Nanobody mutations against a HicB family antitoxin from Chloroflexota

The surface covered by the binder spans one face of a helix and the neighboring strands and loops of a HicB family antitoxin, part of a type II toxin-antitoxin system from Chloroflexota. It mixes acidic side chains with hydrophobic and small polar ones.

Target sequence: MAIYTVVLVPDRDKGGYSVSVPALPGLLTQGDTREEALDAACEAIAFHLECLAEEGTPIPSDDSVVGDPAGVGVLIELIEVPST

Starting nanobody (VHH) sequence: EVQLVESGGGLVEAGGSLRLSCVASGLTLSKYYIAWFRQVPGQEREFVSHILGKGPSAYYADSVKGRFTISRDNAKNAMYLQMNELKPDDTAVYYCAATRNPYGPLDDPETWDFWGQGTQVTVSS

A model of the two together, with the target as the first chain:
């Protein structure tokens, strides 16, 4: 199990959230609700870690320090994902 | 060895629908990040949507969210883009792309290793 910081940015025009992962900067996902966005993030992170492990690439740790969110409605969450 | 082949493009009136297909050979799509991009001549390739090769999660650009639906059929090693409520601004060449290890942003064309040849979509007003 690994823990990652995720950043949920609300989509004011379409509703829902876009999710980025500071430790995995290429990874983007989204969901129509907070819970759906977090579920999508967990799935995407697990898939990304699986790809890294298969290539023999070291798994990044969540060393990110994210300060106070600047945007209205932006959420900073910690999620636990399978790492093996 | 790796090939991505797009199909399903064509001419359609505004408000109409098209379904694009991308069939892969030489790789197993369920183990890859897969995406649709599009390009208008003289402009950079624009991200449209991606889906994990495994699991239900999908991501859409703001300009197509709610109108386009990406899906996959792992048994056929194929990905699809259902495009509804088409607008003239959707006119472009649509490309299928895949990568194993996206070290860059997934909405950046340079992140993606494998590309199809493209299929033209033209939306008349």

The structures and outcomes described here all come from computation, so they are plausible predictions that no experiment has checked. Numbering is sequential along each chain and follows no antibody scheme. All mutations are in the binder, and each variant is made from, and compared with, the best design so far.

The first variant changes Pro56 to Ile in CDR2, along with Pro105 to Asn and Leu106 to Ile in CDR3, and is expected to be a stronger binder. The starting design cannot be placed reliably on the target, whereas this one settles into a defined position. Ile56 rests against target Glu43 and hydrogen bonds to it through its backbone amide, a donor that proline lacks. Ile106 meets target Leu28, while Asn105 has no lasting contact. The separate contributions are unknown, and all three mutations are carried forward.

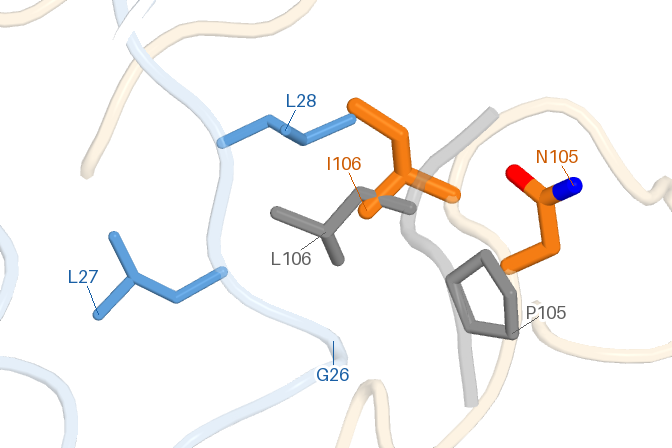
Leu106 to Ile and Pro105 to Asn near target Gly26, Leu27 and Leu28, with old side chains in gray, new ones in orange and target residues in blue. These views use one predicted model apiece and draw its polar contacts as dashes; only those that persist from model to model count as bonds in the text.

Asn101 to Tyr, in CDR3, is computed to be about neutral. The asparagine has no consistent partner, and the tyrosine reaches Cys51 and Glu55 on the target helix. The added contact brings no clear benefit, and Asn101 stays.

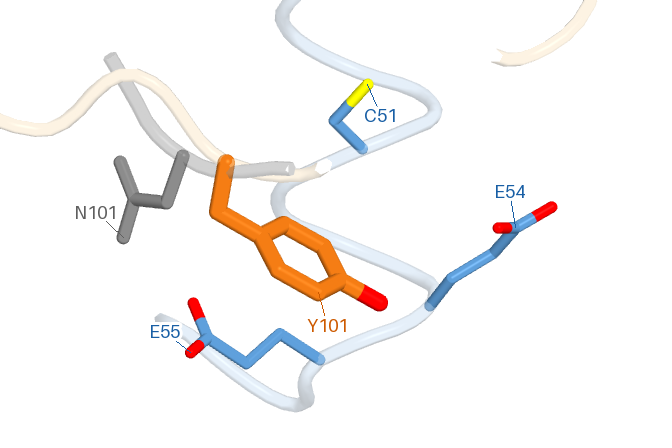
Asn101 to Tyr beside target Cys51, Glu54 and Glu55.

Ser57 to Val, in CDR2, is expected to hurt. The serine sits tightly against the target helix, hydrogen bonding to the backbone of Ala40 and, through both its side chain and its backbone, to Glu43. With valine, the binder's placement becomes uncertain. The likely reason is that a branched, nonpolar group takes more room and cannot replace the hydroxyl's bonds.

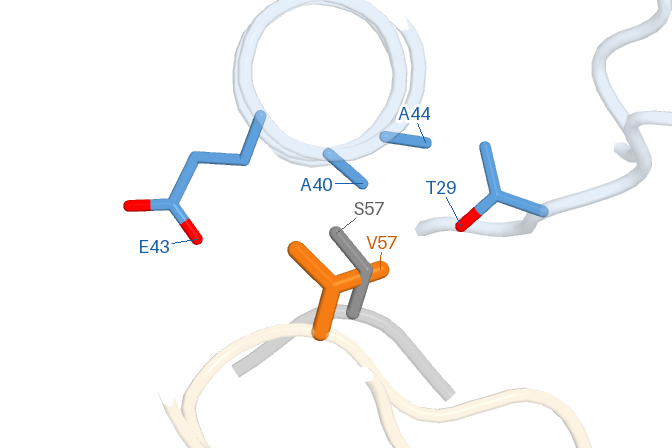
Ser57 to Val among target Thr29, Ala40, Glu43 and Ala44.

Pairing Ser57 to Asp with Tyr59 to Thr is computed to be strongly unfavorable, and no reliable complex emerges. Aspartate would put a negative charge next to target Glu43. Threonine is probably too short to cover target Leu28, Thr29 and Gln30 as the tyrosine does. Either mutation could be responsible, and neither is kept.

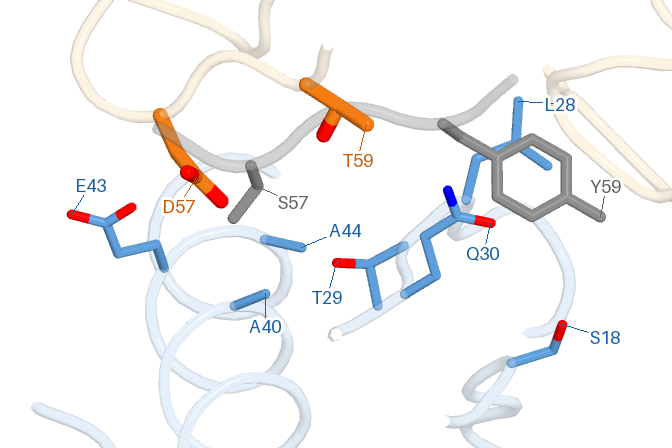
Ser57 to Asp and Tyr59 to Thr, with target Leu28, Thr29, Gln30, Ala40 and Glu43.

Leu52 to Ile in CDR2 and Pro102 to Leu in CDR3 are together expected to help. Ile52 touches the same target residues as the leucine it replaces: Glu43, Ala44 and Phe47. The contacts change more at position 102, where proline only grazes target Gly26 and His48 but leucine lies against target Gly26 and Leu27. Fuller hydrophobic contact with that loop is a plausible explanation, although neither mutation is tested alone. Both join the best design so far.

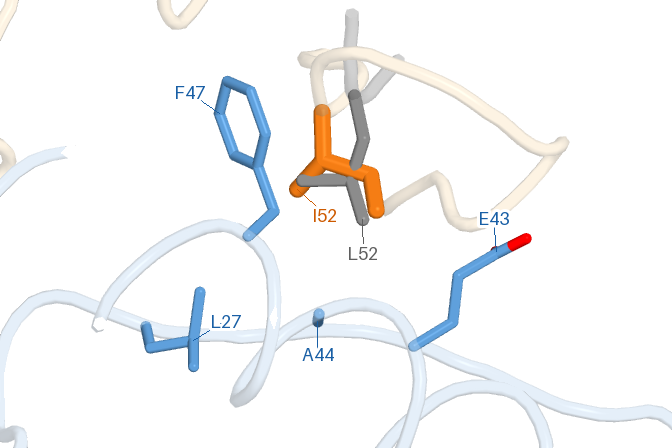
Leu52 to Ile, with target Leu27, Glu43, Ala44 and Phe47.

Asn101 to Tyr, tried on this new background, is again expected to make little difference. Here the asparagine hydrogen bonds to target Glu55. Tyrosine trades that bond for packing against target Cys51 and Glu55, and binder Arg100 loses its salt bridge to the same glutamate. The gains and losses may roughly cancel, and the variant is set aside.

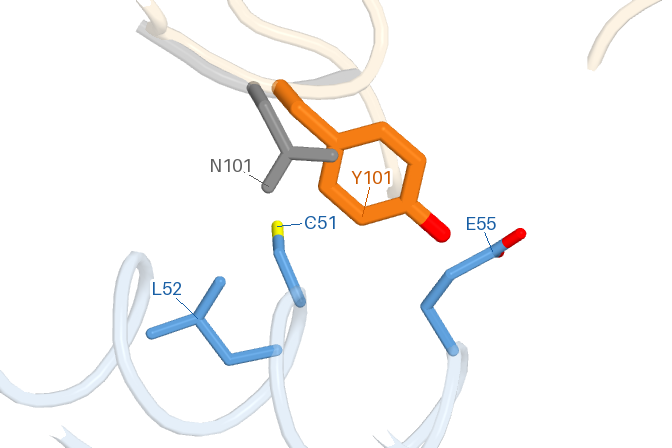
Asn101 to Tyr beside target Cys51, Leu52 and Glu55.

A variant combining Gly55 to Lys, Asn101 to Tyr and Trp112 to Tyr is expected to be a stronger binder. In CDR2, Gly55 hardly reaches target Glu43, but the backbones of Lys55 and its neighbor Lys54 now both hydrogen bond to it. Tyr101 makes the same trade as before, and CDR3 position 112 has no stable target contact with either side chain. Binder Tyr33 gains contact with target Cys51, and Ile56 with target Asp39. In exchange, target Glu43 loses its contact with Ile52 and its bond to the Ser57 side chain, and the Arg100 salt bridge to target Glu55 breaks. Since Tyr101 alone is neutral, the gain presumably needs at least one of the other mutations, perhaps through a CDR2 backbone that cups the glutamate better. All three are carried forward.

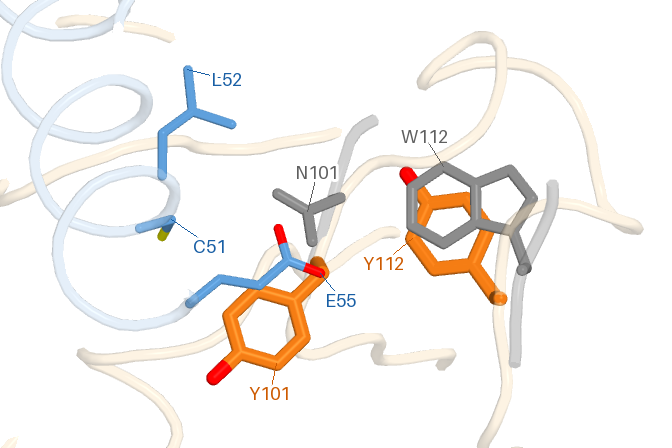
Asn101 to Tyr and Trp112 to Tyr, with target Cys51, Leu52 and Glu55.

Ile56 to Met, Arg100 to Ala and Leu102 to Gln are together expected to hurt badly. Ile56 lies across target Asp39, Ala40 and Glu43, whereas methionine holds no steady contact, and neighboring Ser57 loses its hydrogen bonds to target Thr29, Ala40 and Glu43. Alanine removes the salt bridge between Arg100 and target Glu54. Gln102 hydrogen bonds to target His48 and the Gly26 backbone in place of leucine's packing, which apparently does not make up for the losses. The variant is dropped.

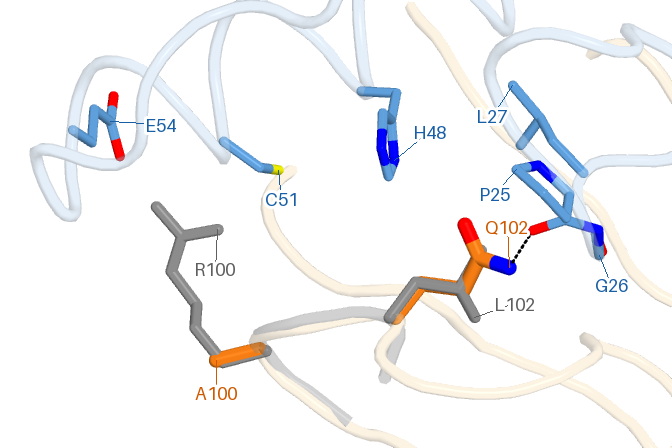
Leu102 to Gln and Arg100 to Ala, with target Gly26, Leu27, His48, Cys51 and Glu54.

Asp107 to Asn, in CDR3, is computed to be favorable. Both side chains only brush target Leu28, so the local contacts do not explain the result. Farther away, binder Tyr59 gains packing and a hydrogen bond with target Ser18, while framework Lys65 loses a salt bridge to target Asp11 and contact with target Gln30. Removing a negative charge may simply suit an acidic target. Asn107 becomes part of the best design so far.

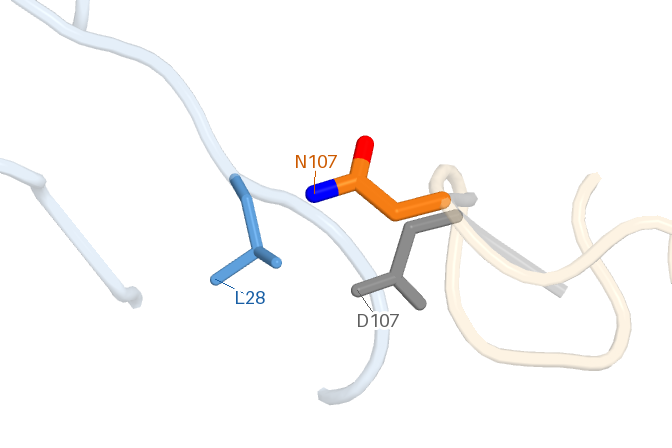
Asp107 to Asn near target Leu28.

With Tyr33 to Asp, Ala58 to Arg and Tyr59 to His, the nanobody is expected to be a much weaker binder, and its position on the target is no longer defined. Tyr33, in CDR1, leans on target Phe47 and Cys51 and hydrogen bonds to target His48, a largely nonpolar setting that probably suits aspartate poorly. Histidine at 59 may fall short of target Ser18, and arginine adds bulk where Ala58 just skims target Thr29 and Gln30. None of these is kept.

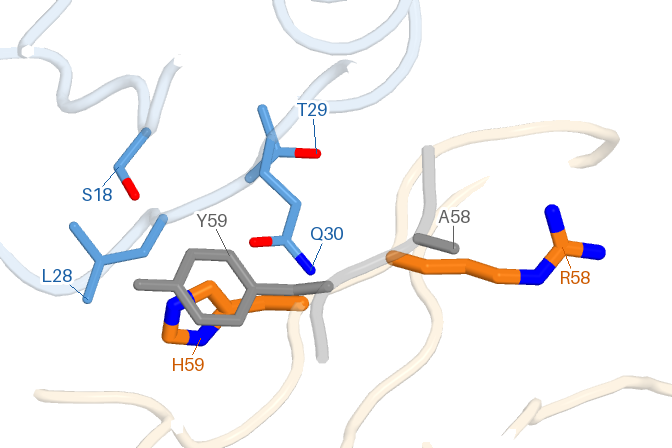
Tyr59 to His and Ala58 to Arg, with target Ser18, Leu28, Thr29 and Gln30.

Ser57 to Gln with Tyr101 to Ile is computed to be highly unfavorable. The serine links target Thr29 on the strand to Ala40 and Glu43 on the helix, but glutamine keeps only a faint contact with Glu43. Binder Ile56 also comes away from target Asp39 and Ala40. Ile101 still finds partners in target Leu52 and Glu55, so the likelier cause is that glutamine is too long for the serine's niche. The best design so far is unchanged.

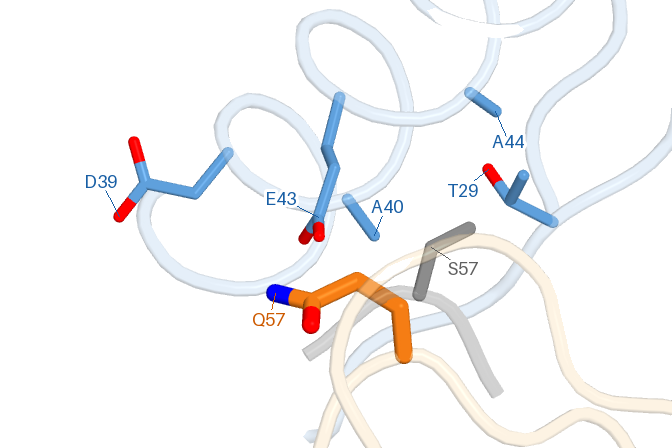
Ser57 to Gln among target Thr29, Asp39, Ala40, Glu43 and Ala44.

Ala58 to Leu, Tyr59 to Leu and the reversion of Leu102 to Pro are expected to hurt considerably. Leu58 gains a backbone hydrogen bond to target Thr29. Leu59 still covers target Leu28, Thr29 and Gln30 but gives up the tyrosine's hold on target Ser18. Proline loses the packing against target Gly26 and Leu27 and scarcely meets His48, while binder Ile106 shifts from target Gly26 and Leu28 to Leu27. The losses at 59 and 102 probably outweigh the new bond, and the variant is discarded.

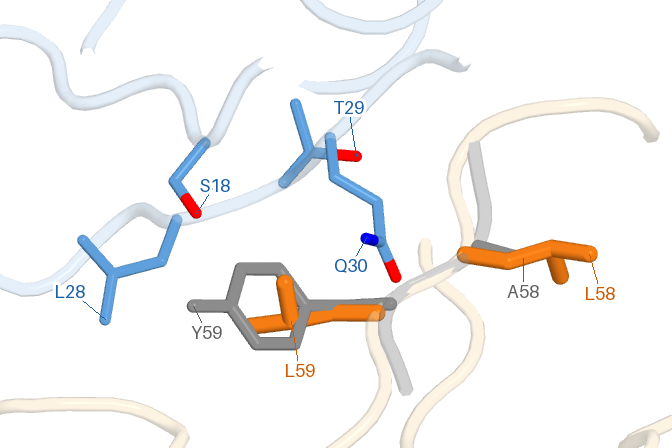
Tyr59 to Leu and Ala58 to Leu, with target Ser18, Leu28, Thr29 and Gln30.

Changing Tyr33 to Val, Lys54 to His and Tyr59 to Leu is expected to give a far weaker binder. There is no dependable structure of this complex, so any explanation rests on the old contacts. Both tyrosines combine ring packing with a hydrogen bond, which aliphatic side chains cannot reproduce. Lys54 bonds to target Glu43 through its backbone, making the role of its side chain harder to judge. All three mutations are left behind.

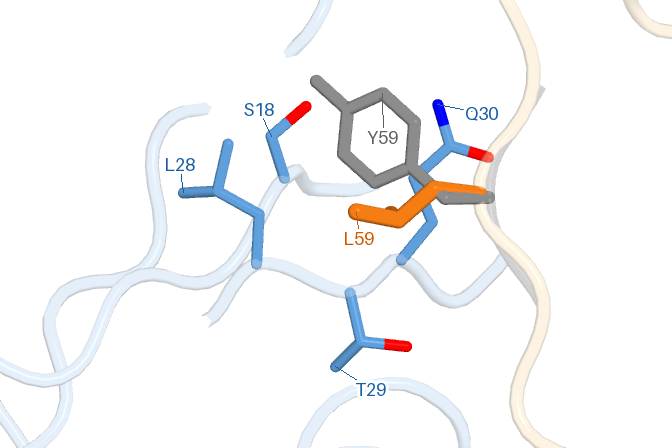
Tyr59 to Leu, overlaid on the earlier design's pose, with target Ser18, Leu28, Thr29 and Gln30.

The combination of Tyr33 to His, Ser57 to Thr and Tyr101 to Lys is computed to be very unfavorable, leaves the docking uncertain, and is not kept. Threonine retains a hydroxyl, but its extra methyl may crowd the space between target Thr29 and Ala40. The other mutations replace the tyrosines that touch target Cys51. Any attraction between the new lysine and target Glu55 seems insufficient to compensate.

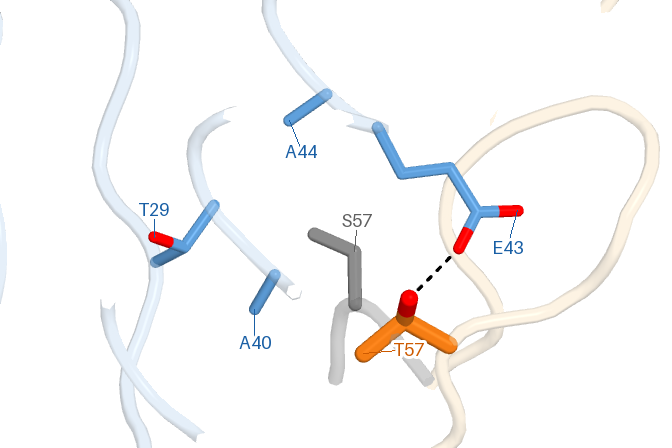
Ser57 to Thr among target Thr29, Ala40, Glu43 and Ala44.

Tyr32 to Pro, Tyr33 to Phe and Ser57 to Val are jointly expected to hurt a great deal, and the binder finds no convincing position. Valine at 57 is already unfavorable alone on an earlier background. In addition, phenylalanine cannot form the hydrogen bond from Tyr33 to target His48. Tyr32 has only marginal contact with target Phe47, but proline there could distort CDR1. This variant is also dropped.

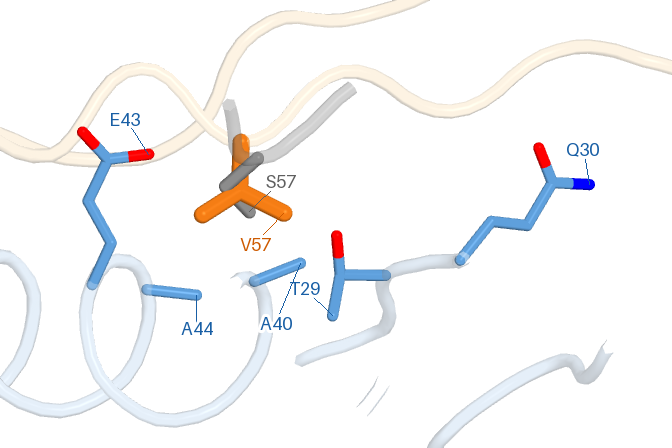
Ser57 to Val, overlaid on the earlier design's pose, with target Thr29, Gln30, Ala40, Glu43 and Ala44.

A variant carrying Gly53 to Phe and Tyr59 to Lys is expected to be a much weaker binder, with no trustworthy placement. Gly53, in CDR2, lies just within reach of target Glu43 and Phe47, where a large ring might clash or reshape the loop. Flexible lysine is probably a poor substitute for the flat tyrosine over the target strands, despite the target's negative charge. Neither mutation is adopted.

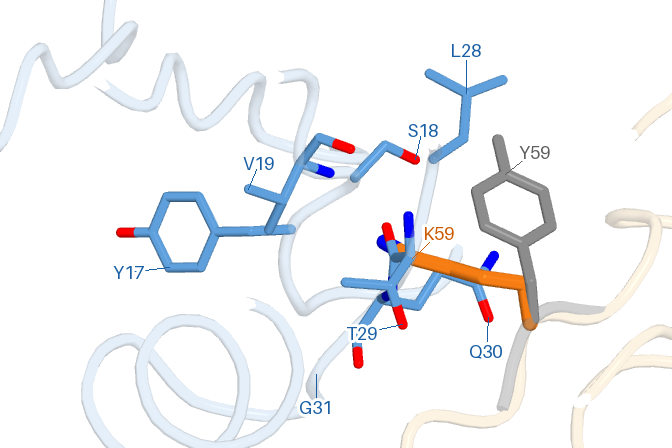
Tyr59 to Lys, overlaid on the earlier design's pose, with target Ser18, Leu28, Thr29, Gln30 and their neighbors.

Tyr33 to Phe, Gly53 to His and Ile106 to Arg are computed to be strongly unfavorable as a set, and the bound arrangement is unresolved. Position 33 again loses its hydroxyl and position 53 again gains bulk. Ile106 nestles against target Gly26 and Leu28 and forms a backbone-to-backbone hydrogen bond with the glycine, an arrangement that a long, charged arginine could disturb. The best design so far stands.

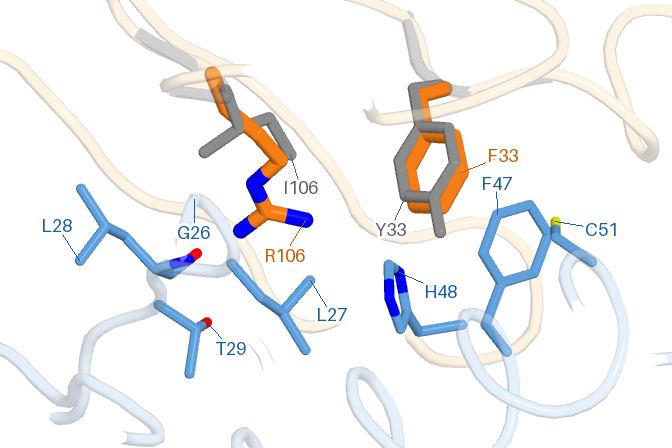
Tyr33 to Phe and Ile106 to Arg, overlaid on the earlier design's pose, with target Gly26, Leu28, Phe47, His48 and Cys51.

Ser30 to Arg, Tyr33 to Met and Ala58 to Pro are together expected to hurt severely, again without a well-defined complex. Methionine is hydrophobic but offers neither a ring for target Phe47 nor a hydroxyl for target His48. Proline could strain the backbone between binder Ser57 and Tyr59. Ser30, in CDR1, is at the fringe of the interface near target Phe47, and its contacts say little about the result. The variant is not kept.

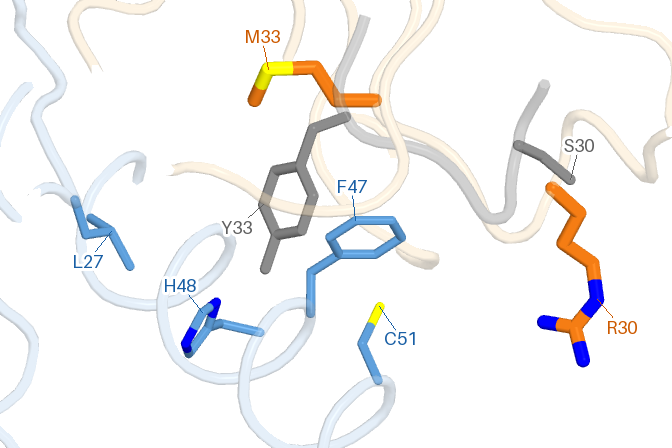
Tyr33 to Met and Ser30 to Arg, with target Leu27, Phe47, His48 and Cys51.

The best design overall is the variant that introduces Asp107 to Asn. It also carries Leu52 to Ile, Gly55 to Lys, Pro56 to Ile, Asn101 to Tyr, Pro102 to Leu, Pro105 to Asn, Leu106 to Ile and Trp112 to Tyr. It is expected to be a far stronger binder than the starting nanobody, and its interface is predicted with confidence.

Final sequence: EVQLVESGGGLVEAGGSLRLSCVASGLTLSKYYIAWFRQVPGQEREFVSHIIGKKISAYYADSVKGRFTISRDNAKNAMYLQMNELKPDDTAVYYCAATRYLYGNINDPETYDFWGQGTQVTVSS

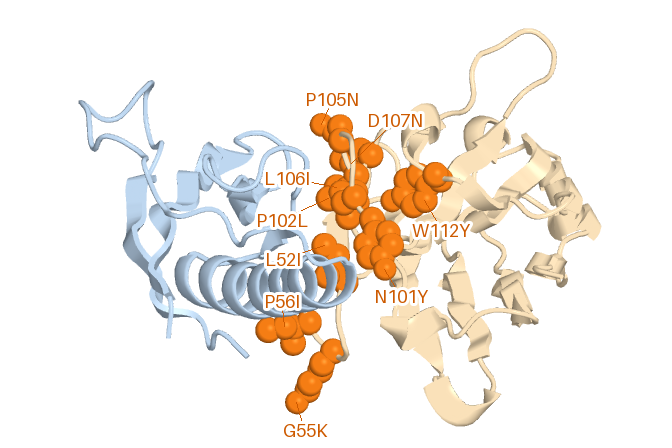
The whole final complex, with the target in pale blue, the binder in pale orange and the side chains that differ from the start as orange spheres.

Against this target, the predictions favor a CDR2 that fits closely between the helix and the adjacent strand. The backbone of binder positions 54 to 57 hydrogen bonds to target Glu43, with isoleucines at 52 and 56 lying against the helix. Position 57 appears to need the small size and hydroxyl of serine: valine alone is expected to hurt, as is every combination that replaces it. Tyrosine is favored at 33, against target Phe47, His48 and Cys51, and at 59, over target Ser18 and Leu28 to Gln30. Each supplies both a ring and a hydrogen bond, though the evidence for them comes only from variants with several mutations.

In CDR3, the predictions favor aliphatic side chains at 102 and 106 against the target loop from Gly26 to Leu28, and neutral asparagine over aspartate at 107. Binder Arg100 and Tyr103 provide partners for target Glu54 and Glu55, while tyrosine at 101 is neutral by itself. The changes to avoid are larger side chains at 57 and the loss of either Tyr33 or Tyr59. Bulk at 53, large residues or proline at 58, and polar or charged replacements at 102 and 106 also call for caution, since they appear only in combinations computed to be unfavorable.